Student: The target is the bacterial sulfur carrier protein ThiS: MQIEIRLNGEAKSVPEGTSVAALVAGLGLRPEVVAVERNGRIVRRAEHASTALQPGDELEVVTLVGGG

The starting nanobody, numbered sequentially along its chain, is: EVQLVESGGGLVQPGGSLRLSCAASGFTLSSYYMSWVRQAPGKGLEWIGRINISGTTFYNPSLKSLVTISRDNSKNTLYLQMNSLRAEDTATYYCAREGDGPTGYFRYMDIWGQGTTVTVSS

Computed backbone of the complex, before any changes:
Amino acid sequence: MQIEIRLNGEAKSVPEGTSVAALVAGLGLRPEVVAVERNGRIVRRAEHASTALQPGDELEVVTLVGGG
Amino acid sequence: EVQLVESGGGLVQPGGSLRLSCAASGFTLSSYYMSWVRQAPGKGLEWIGRINISGTTFYNPSLKSLVTISRDNSKNTLYLQMNSLRAEDTATYYCAREGDGPTGYFRYMDIWGQGTTVTVSS
């Protein structure tokens, strides 16, 4: 089953049960250098693997690497 | 030319306070999400927090009680106030601008300052 989330304002379908950690990995981002905000709250890095996405979740993801 | 320049670092005793500044040029600071990031010697990058366009701040939960992010739009300057500093807060502190990533699914730090070093030592 697929659920729909918002990722930096863009709609994205992910499998039901997808964790924040799995989302980060699927974007090709290194988990130690990302910050994730879910529904207006920062998700602690230690909780990424245990935080399951829900339909309609609004996520803000930023990686600390990139740019000059 | 877009630039960020941090200042205000130095040596401070444990329990002390320090305010860092980040002067922006070449762009309007309040038009972007802005972040503070730090890197302790021999360690990876650690995100401290952000201020969004409306001025709302968000913090790394492990640092929330120790730091405050603010900005002065008339001086185009971002600030990081740090209190109750500990030896583990020794790091190079960077301000960074959050730009859109290539896919729109994430942002990245597209402009970085050169950093200012804070040393907390007794």
């Amino acid at each position: 089953m697929q659920i729909e989330i918002r990722l930096n304002g863009e709609a994205k379908s992910v499998p039901e049960g997808t964790s924040v950690a799995a989302l980060v990995a699927g974007l090709g981002l290194r988990p130690e250098v990302v910050a994730v905000e879910r529904n207006g709250r920062i998700v602690r890095r230690a909780e990424h693997a245990s935080t399951a996405l829900q339909p309609g979740d609004e996520l803000e993801v930023v990686t600390l690497v990139g740019g000059g | 030319e877009v630039q960020l320049v941090e200042s205000g670092g130095g040596l401070v005793q444990p329990g002390g306070s320090l305010r860092l500044s980040c002067a922006a040029s070449g762009f309007t600071l309040s038009s972007y999400y802005m972040s503070w990031v730090r890197q302790a010697p021999g360690k990876g990058l650690e995100w401290i927090g952000r201020i969004n366009i409306s001025g709302t701040t968000f913090y790394n939960p492990s640092l929330k009680s120790l730091v405050t992010i603010s900005r002065d739009n008339s001086k185009n300057t971002l600030y990081l106030q740090m209190n109750s500093l500990r030896a583990e807060d020794t790091a190079t502190y960077y301000c960074a601008r959050e730009g859109d990533g290539p896919t729109g699914y994430f942002r990245y730090m597209d402009i970085w300052g050169q950093g200012t070093t804070v040393t907390v030592s007794s």

Tutor: Every structure and outcome here is a computed prediction, with no binding measured.

Student: What does E98V/Y105M/M109T do to the starting template?

Tutor: It underperforms in silico. In the binder's CDR3 loop, Glu98 rests on target Val62, Tyr105 on target Leu7, Glu10, Lys12 and Leu27, and Met109 on target Val62 and Leu64. The variant has no reliable pose. Smaller side chains may cover these largely hydrophobic patches poorly, but no single swap can be blamed.

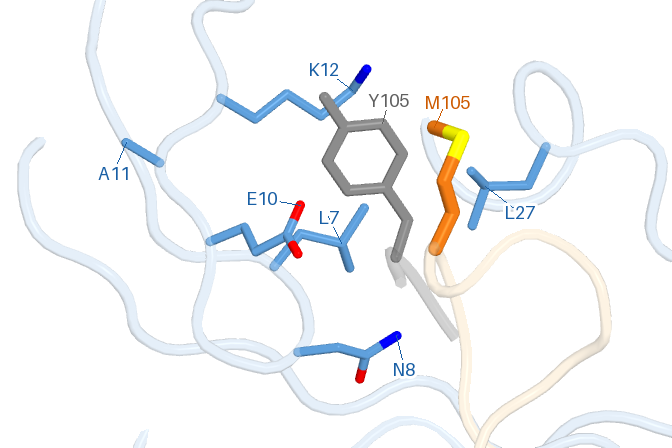
Y105M is shown with the old side chain gray, the new one orange, and target residues, including Leu7, Glu10, Lys12 and Leu27, blue. These views use one predicted model apiece and draw its polar contacts as dashes; the text goes by what most predictions agree on, which may be fewer bonds.

Student: And F106Y/M109F?

Tutor: That pair is predicted to bind more weakly. Binder Phe106, also in CDR3, lies against target Leu29, Val61 and Thr63. Both swaps add bulk at the interface, and the variant cannot be placed with confidence, so their separate effects are unclear.

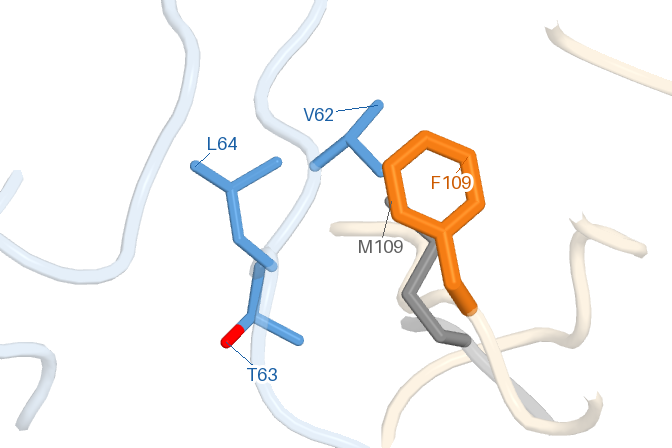
M109F is shown beside target Val62, Thr63 and Leu64.

Student: What about R107H alone?

Tutor: It is predicted to diminish binding. Arg107 in CDR3 forms a salt bridge with target Glu60, touches target Val62, and makes backbone-to-backbone hydrogen bonds with target Val61 and Thr63. Histidine is shorter and mostly neutral, so it probably gives up the salt bridge, though its pose is uncertain.

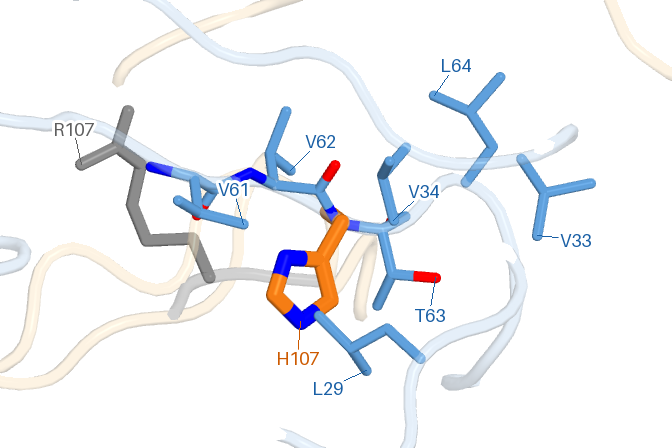
R107H is overlaid on the template's pose near target Val61, Val62 and Thr63.

Student: How does F58V fare?

Tutor: It far outperforms the template in silico. Phe58 in CDR2 contacts target Glu37 and Gly40, while valine keeps Glu37 and meets Ile42 instead of Gly40. A compact, branched side chain may fit better against that isoleucine than a ring does. F58V is carried forward.

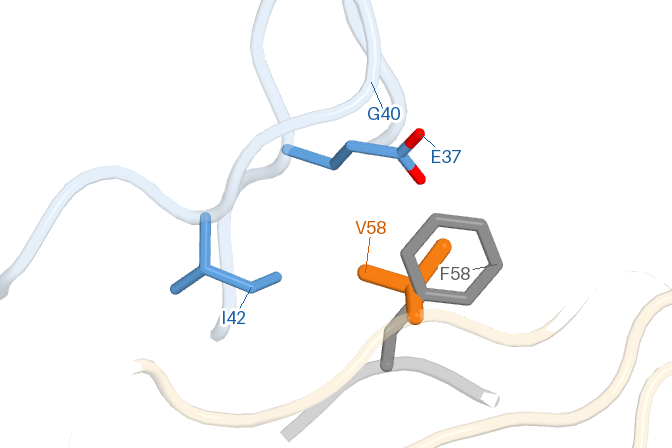
F58V is shown with target Glu37, Gly40 and Ile42.

Student: What happens with G101S/F106Y?

Tutor: It is expected to be a stronger binder and becomes the template. Binder position 101 has no lasting target contact before or after, and Tyr106 meets target Leu29, Val61 and Thr63 just as phenylalanine does. The contacts don't explain the gain, and neither swap can take sole credit.

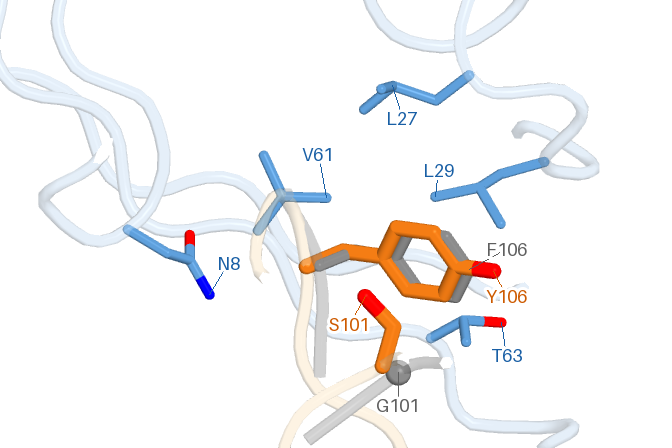
G101S/F106Y is shown near target Asn8, Leu27, Leu29, Val61 and Thr63.

Student: And Y105S?

Tutor: It is predicted to bind far more weakly. Binder Tyr105 spans target Leu7, Glu10, Lys12 and Leu27, whereas serine only grazes Leu7, Asn8 and Leu27. The broad ring probably buries the leucines and the carbon stems of the charged residues, which serine is too small to do.

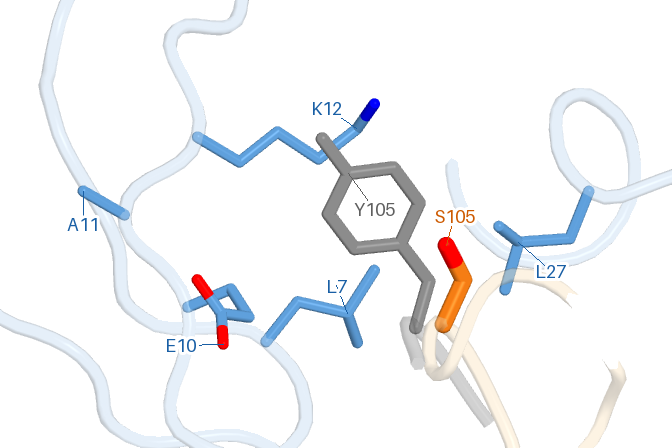
Y105S is shown against target Leu7, Glu10, Lys12 and Leu27.

Student: What does Y33F/E98M/Y105L give?

Tutor: It underperforms greatly in silico. Binder Leu105 keeps target Leu7 and Leu27 but loses Glu10 and Lys12. In CDR1, Phe33 drops tyrosine's faint contact with target Glu60, while CDR3's Met98 still meets target Val62. Elsewhere, binder Trp47 gains target Glu37, but binder Val37 leaves target Leu64 and binder Arg107 leaves target Val62. Reduced coverage at 105 is one plausible cause.

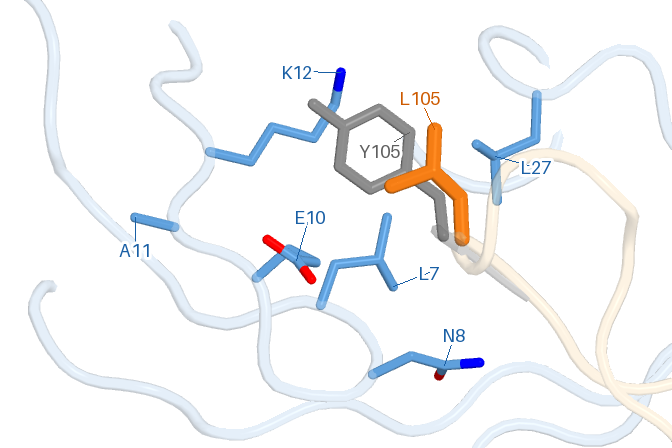
Y105L is shown among target Leu7, Glu10, Lys12 and Leu27.

Student: How about Y33H/E98R/Y108L?

Tutor: This is expected to be a much weaker binder. In the template, binder Tyr33 brushes target Glu60, Glu98 meets target Val62, and Tyr108 lies on Gly66 in the target's tail. No dependable pose emerges for the variant. Reversing the charge at 98 might unsettle CDR3, but this trial doesn't isolate that.

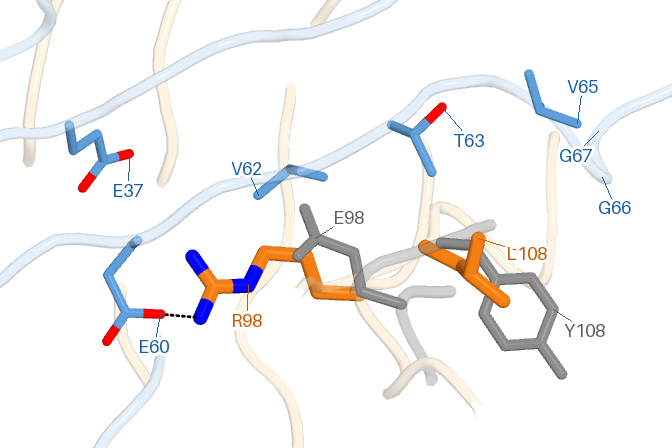
E98R/Y108L is shown near target Glu60, Val62, Val65 and Gly66.

Student: And R50N/M109F?

Tutor: It is predicted to diminish binding sharply, and the pose is unresolved. Arg50 in CDR2 forms a salt bridge with target Glu37, which short, neutral asparagine cannot reproduce. The ring at binder 109 may also fit poorly beside target Val62 and Leu64.

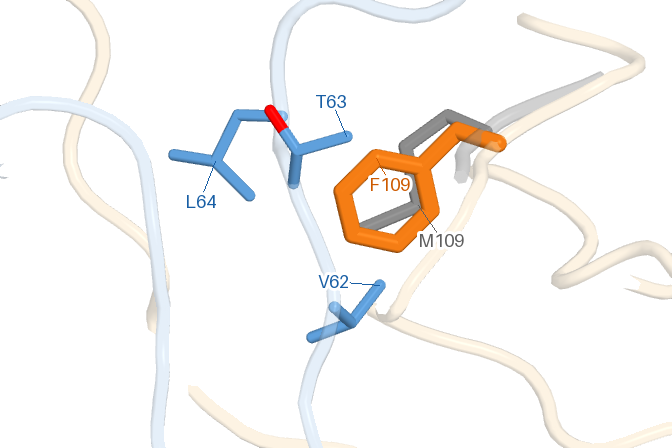
M109F is overlaid on the template's pose beside target Val62, Thr63 and Leu64.

Student: What comes of V58A/E98D/Y106H?

Tutor: It underperforms by a wide margin in silico. Each swap shrinks a contacting binder side chain: Val58 on target Glu37 and Ile42, Glu98 on target Val62, and Tyr106 on target Leu29, Val61 and Thr63. Lost packing is a reasonable guess, with no trustworthy pose to confirm it.

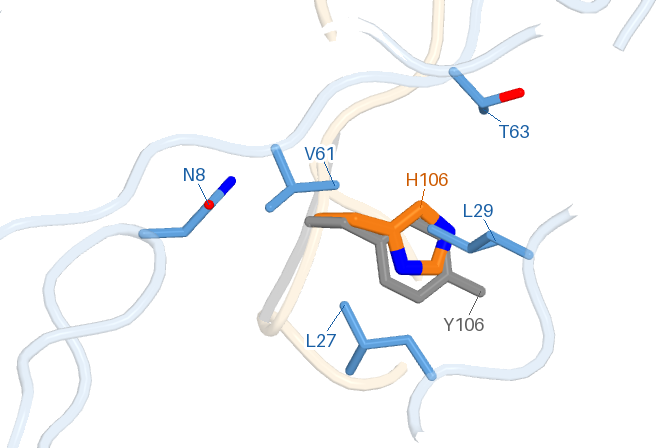
Y106H is shown with target Leu27, Leu29, Val61 and Thr63.

Student: And Y33R/Y105S/Y108N?

Tutor: The variant is predicted to bind much more weakly and has no settled placement. It removes binder rings from beside target Glu60, the Leu7 patch and Gly66. Y105S is already very costly alone, so it could account for much of this.

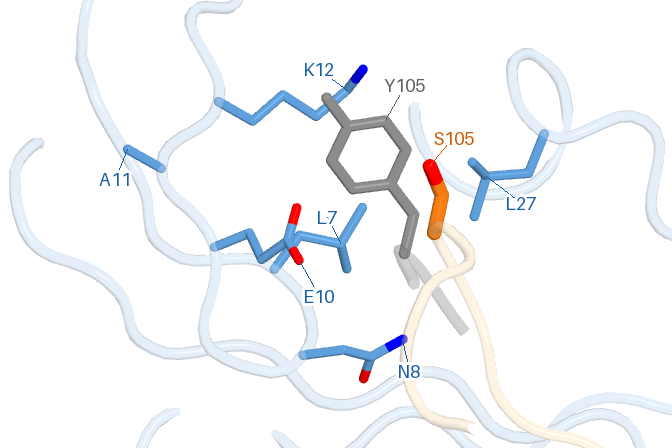
Y105S is shown near target Leu7, Asn8, Glu10, Lys12 and Leu27.

Student: What about V58K/Y108R/M109L?

Tutor: It is predicted to bind more tightly, and all three swaps enter the template. Binder Lys58 keeps valine's contacts with target Glu37 and Ile42, adding a salt bridge to Glu37 and a hydrogen bond to the Gly40 backbone. Binder Leu109 retains target Val62 and Leu64 and gains a backbone hydrogen bond with Thr63. Binder Arg108 trades target Gly66 for glancing contacts with Val62, Thr63 and Val65. The new polar bonds plausibly help.

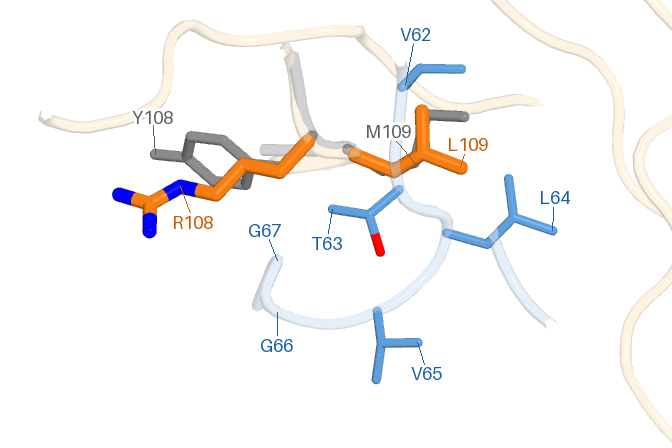
Y108R/M109L is shown along target Val62 through Gly67.

Student: What does R108Y do on its own?

Tutor: Predicted binding is about unchanged, so the template keeps Arg108. Tyrosine replaces arginine's light contacts with packing against target Gly66 and Gly67, to no clear benefit. That suggests the preceding gain comes from Lys58, Leu109 or both.

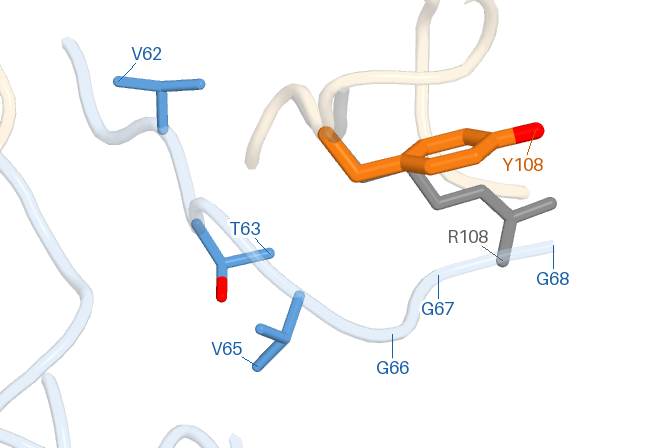
R108Y is shown beside target Val62, Thr63, Val65, Gly66 and Gly67.

Student: And K58Y/R108Y/L109F?

Tutor: It is expected to be a far weaker binder, with no credible pose. Tyrosine at binder 58 cannot form lysine's salt bridge to target Glu37, and phenylalanine enlarges the side chain facing target Val62 and Leu64. Since R108Y alone is neutral, suspicion falls on these two.

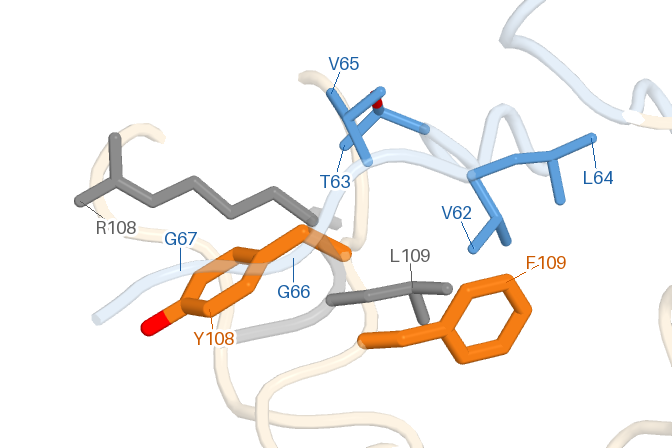
R108Y/L109F is shown along target Val62 through Gly67.

Student: What about L109F by itself?

Tutor: It greatly underperforms in silico. Binder Phe109 still touches target Val62 and Leu64, but the backbone hydrogen bond with target Thr63 disappears. The rigid ring may hold the two backbones apart, so shape seems to matter here as well as hydrophobicity.

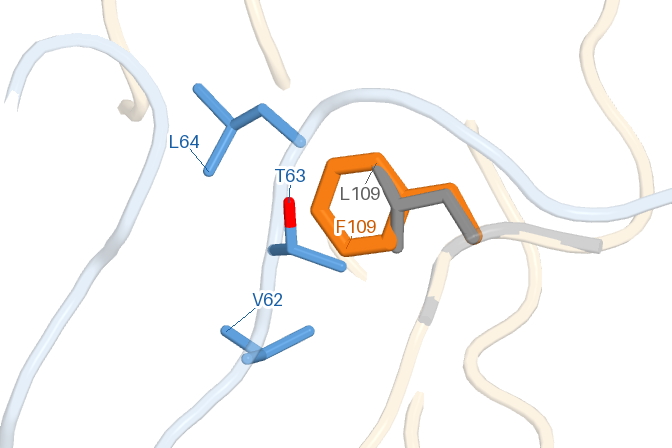
L109F is shown against target Val62, Thr63 and Leu64.

Student: How does Y106E fare?

Tutor: It is predicted to diminish binding severely. In this template, binder Tyr106 sits among target Leu27, Leu29, Val61 and Thr63. The variant's pose is uncertain, but glutamate would remove the ring and bring a charge into a mostly nonpolar patch, where shedding water is probably costly.

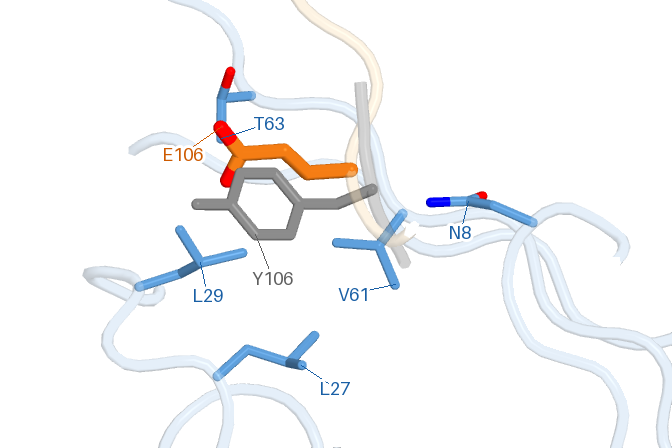
Y106E is shown among target Leu27, Leu29, Val61 and Thr63.

Student: And G104S/Y106F?

Tutor: That pair is predicted to bind far more weakly. Binder Phe106 keeps tyrosine's partners, and Ser104 rests on target Glu10, where glycine only skims Leu7, Asn8 and Glu10. Binder Lys58 loses target Gly40 and Ile42, and binder Pro61 loses target Arg44. Yet binder Arg50 gains a salt bridge to target Glu60, Tyr105 a backbone hydrogen bond to target Asn8, and Trp112 contact with target Leu64. These mixed changes don't settle the cause, though replacing glycine may reshape the loop.

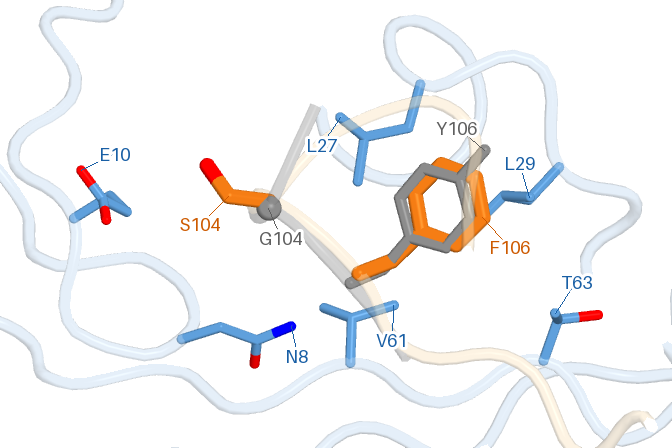
G104S/Y106F is shown near target Asn8, Glu10, Leu27, Leu29 and Val61.

Student: What does K58V/R108Y/L109F give?

Tutor: It underperforms heavily in silico and cannot be positioned reliably. Valine at binder 58 lacks the amine that bonds to target Glu37 and Gly40, but L109F, very damaging alone, could be explanation enough.

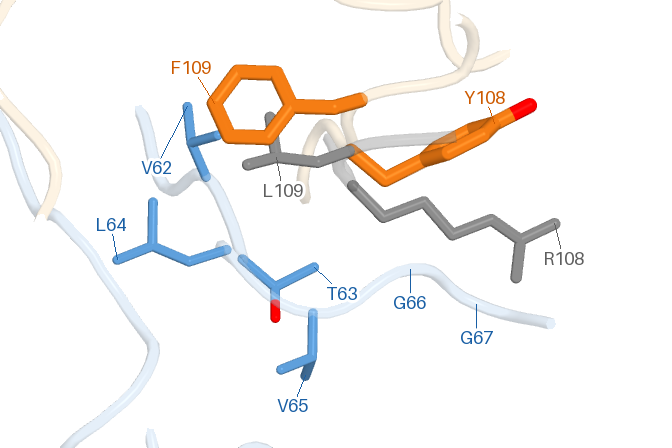
R108Y/L109F is shown with target Val62, Thr63, Leu64 and Gly66.

Student: And R50K/Y106S/R107Q?

Tutor: It is expected to be a much weaker binder, and no convincing pose results. Lysine at binder 50 keeps the charge facing target Glu37, but Ser106 lacks the ring covering target Leu27 and Leu29, and Gln107 lacks the charge pairing with target Glu60. Any of the three could contribute.

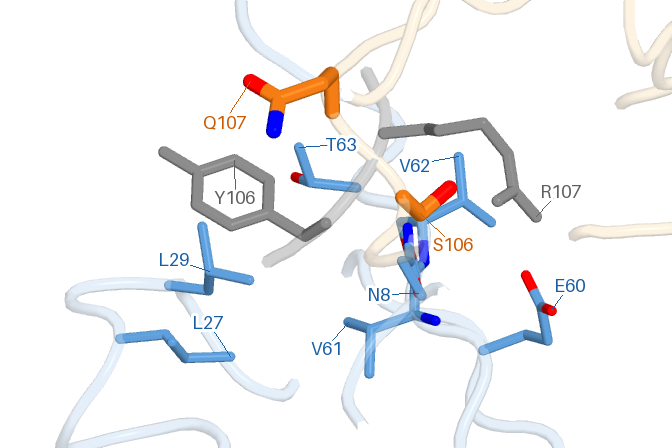
Y106S/R107Q is overlaid on the template's pose near target Leu27, Leu29, Glu60 and Val61.

Student: Which design comes out best overall?

Tutor: The one carrying F58K/G101S/F106Y/Y108R/M109L relative to the start. It is predicted to bind far more tightly than the starting nanobody, with a confidently modelled interface: EVQLVESGGGLVQPGGSLRLSCAASGFTLSSYYMSWVRQAPGKGLEWIGRINISGTTKYNPSLKSLVTISRDNSKNTLYLQMNSLRAEDTATYYCAREGDSPTGYYRRLDIWGQGTTVTVSS

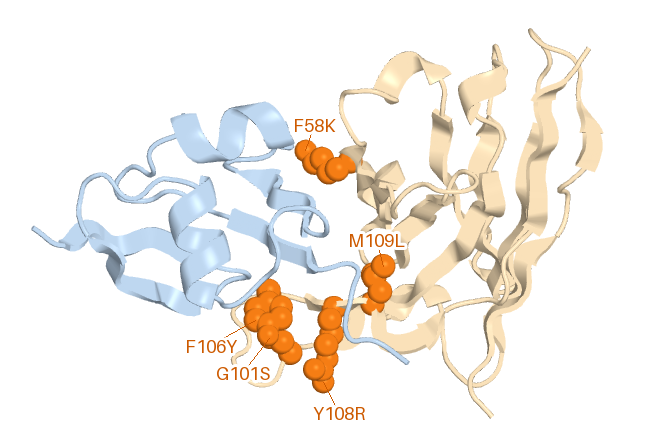
The final complex is shown with the target pale blue, the binder pale orange, and side chains that differ from the start as orange spheres.

Student: So what does this target want from a binder?

Tutor: The predictions favor a CDR3 that pairs its backbone with target Val61 and Thr63 through binder Arg107 and Leu109, with leucine's side chain against target Val62 and Leu64. They favor aromatic rings at binder 105 and 106, tyrosines in the best design, to cover target Leu7, Leu27 and Leu29. Positive side chains face the acidic spots: binder Arg50 and Lys58 at target Glu37, and binder Arg107 at target Glu60.

The binder's framework supplies nonpolar packing, with Val37, Leu45 and Trp47 around target Leu64, and Trp47 and Pro61 on target Ile42. Binder position 108 accepts arginine or tyrosine. The predictions argue most directly against phenylalanine at binder 58 or 109, serine at 105, glutamate at 106 and histidine at 107.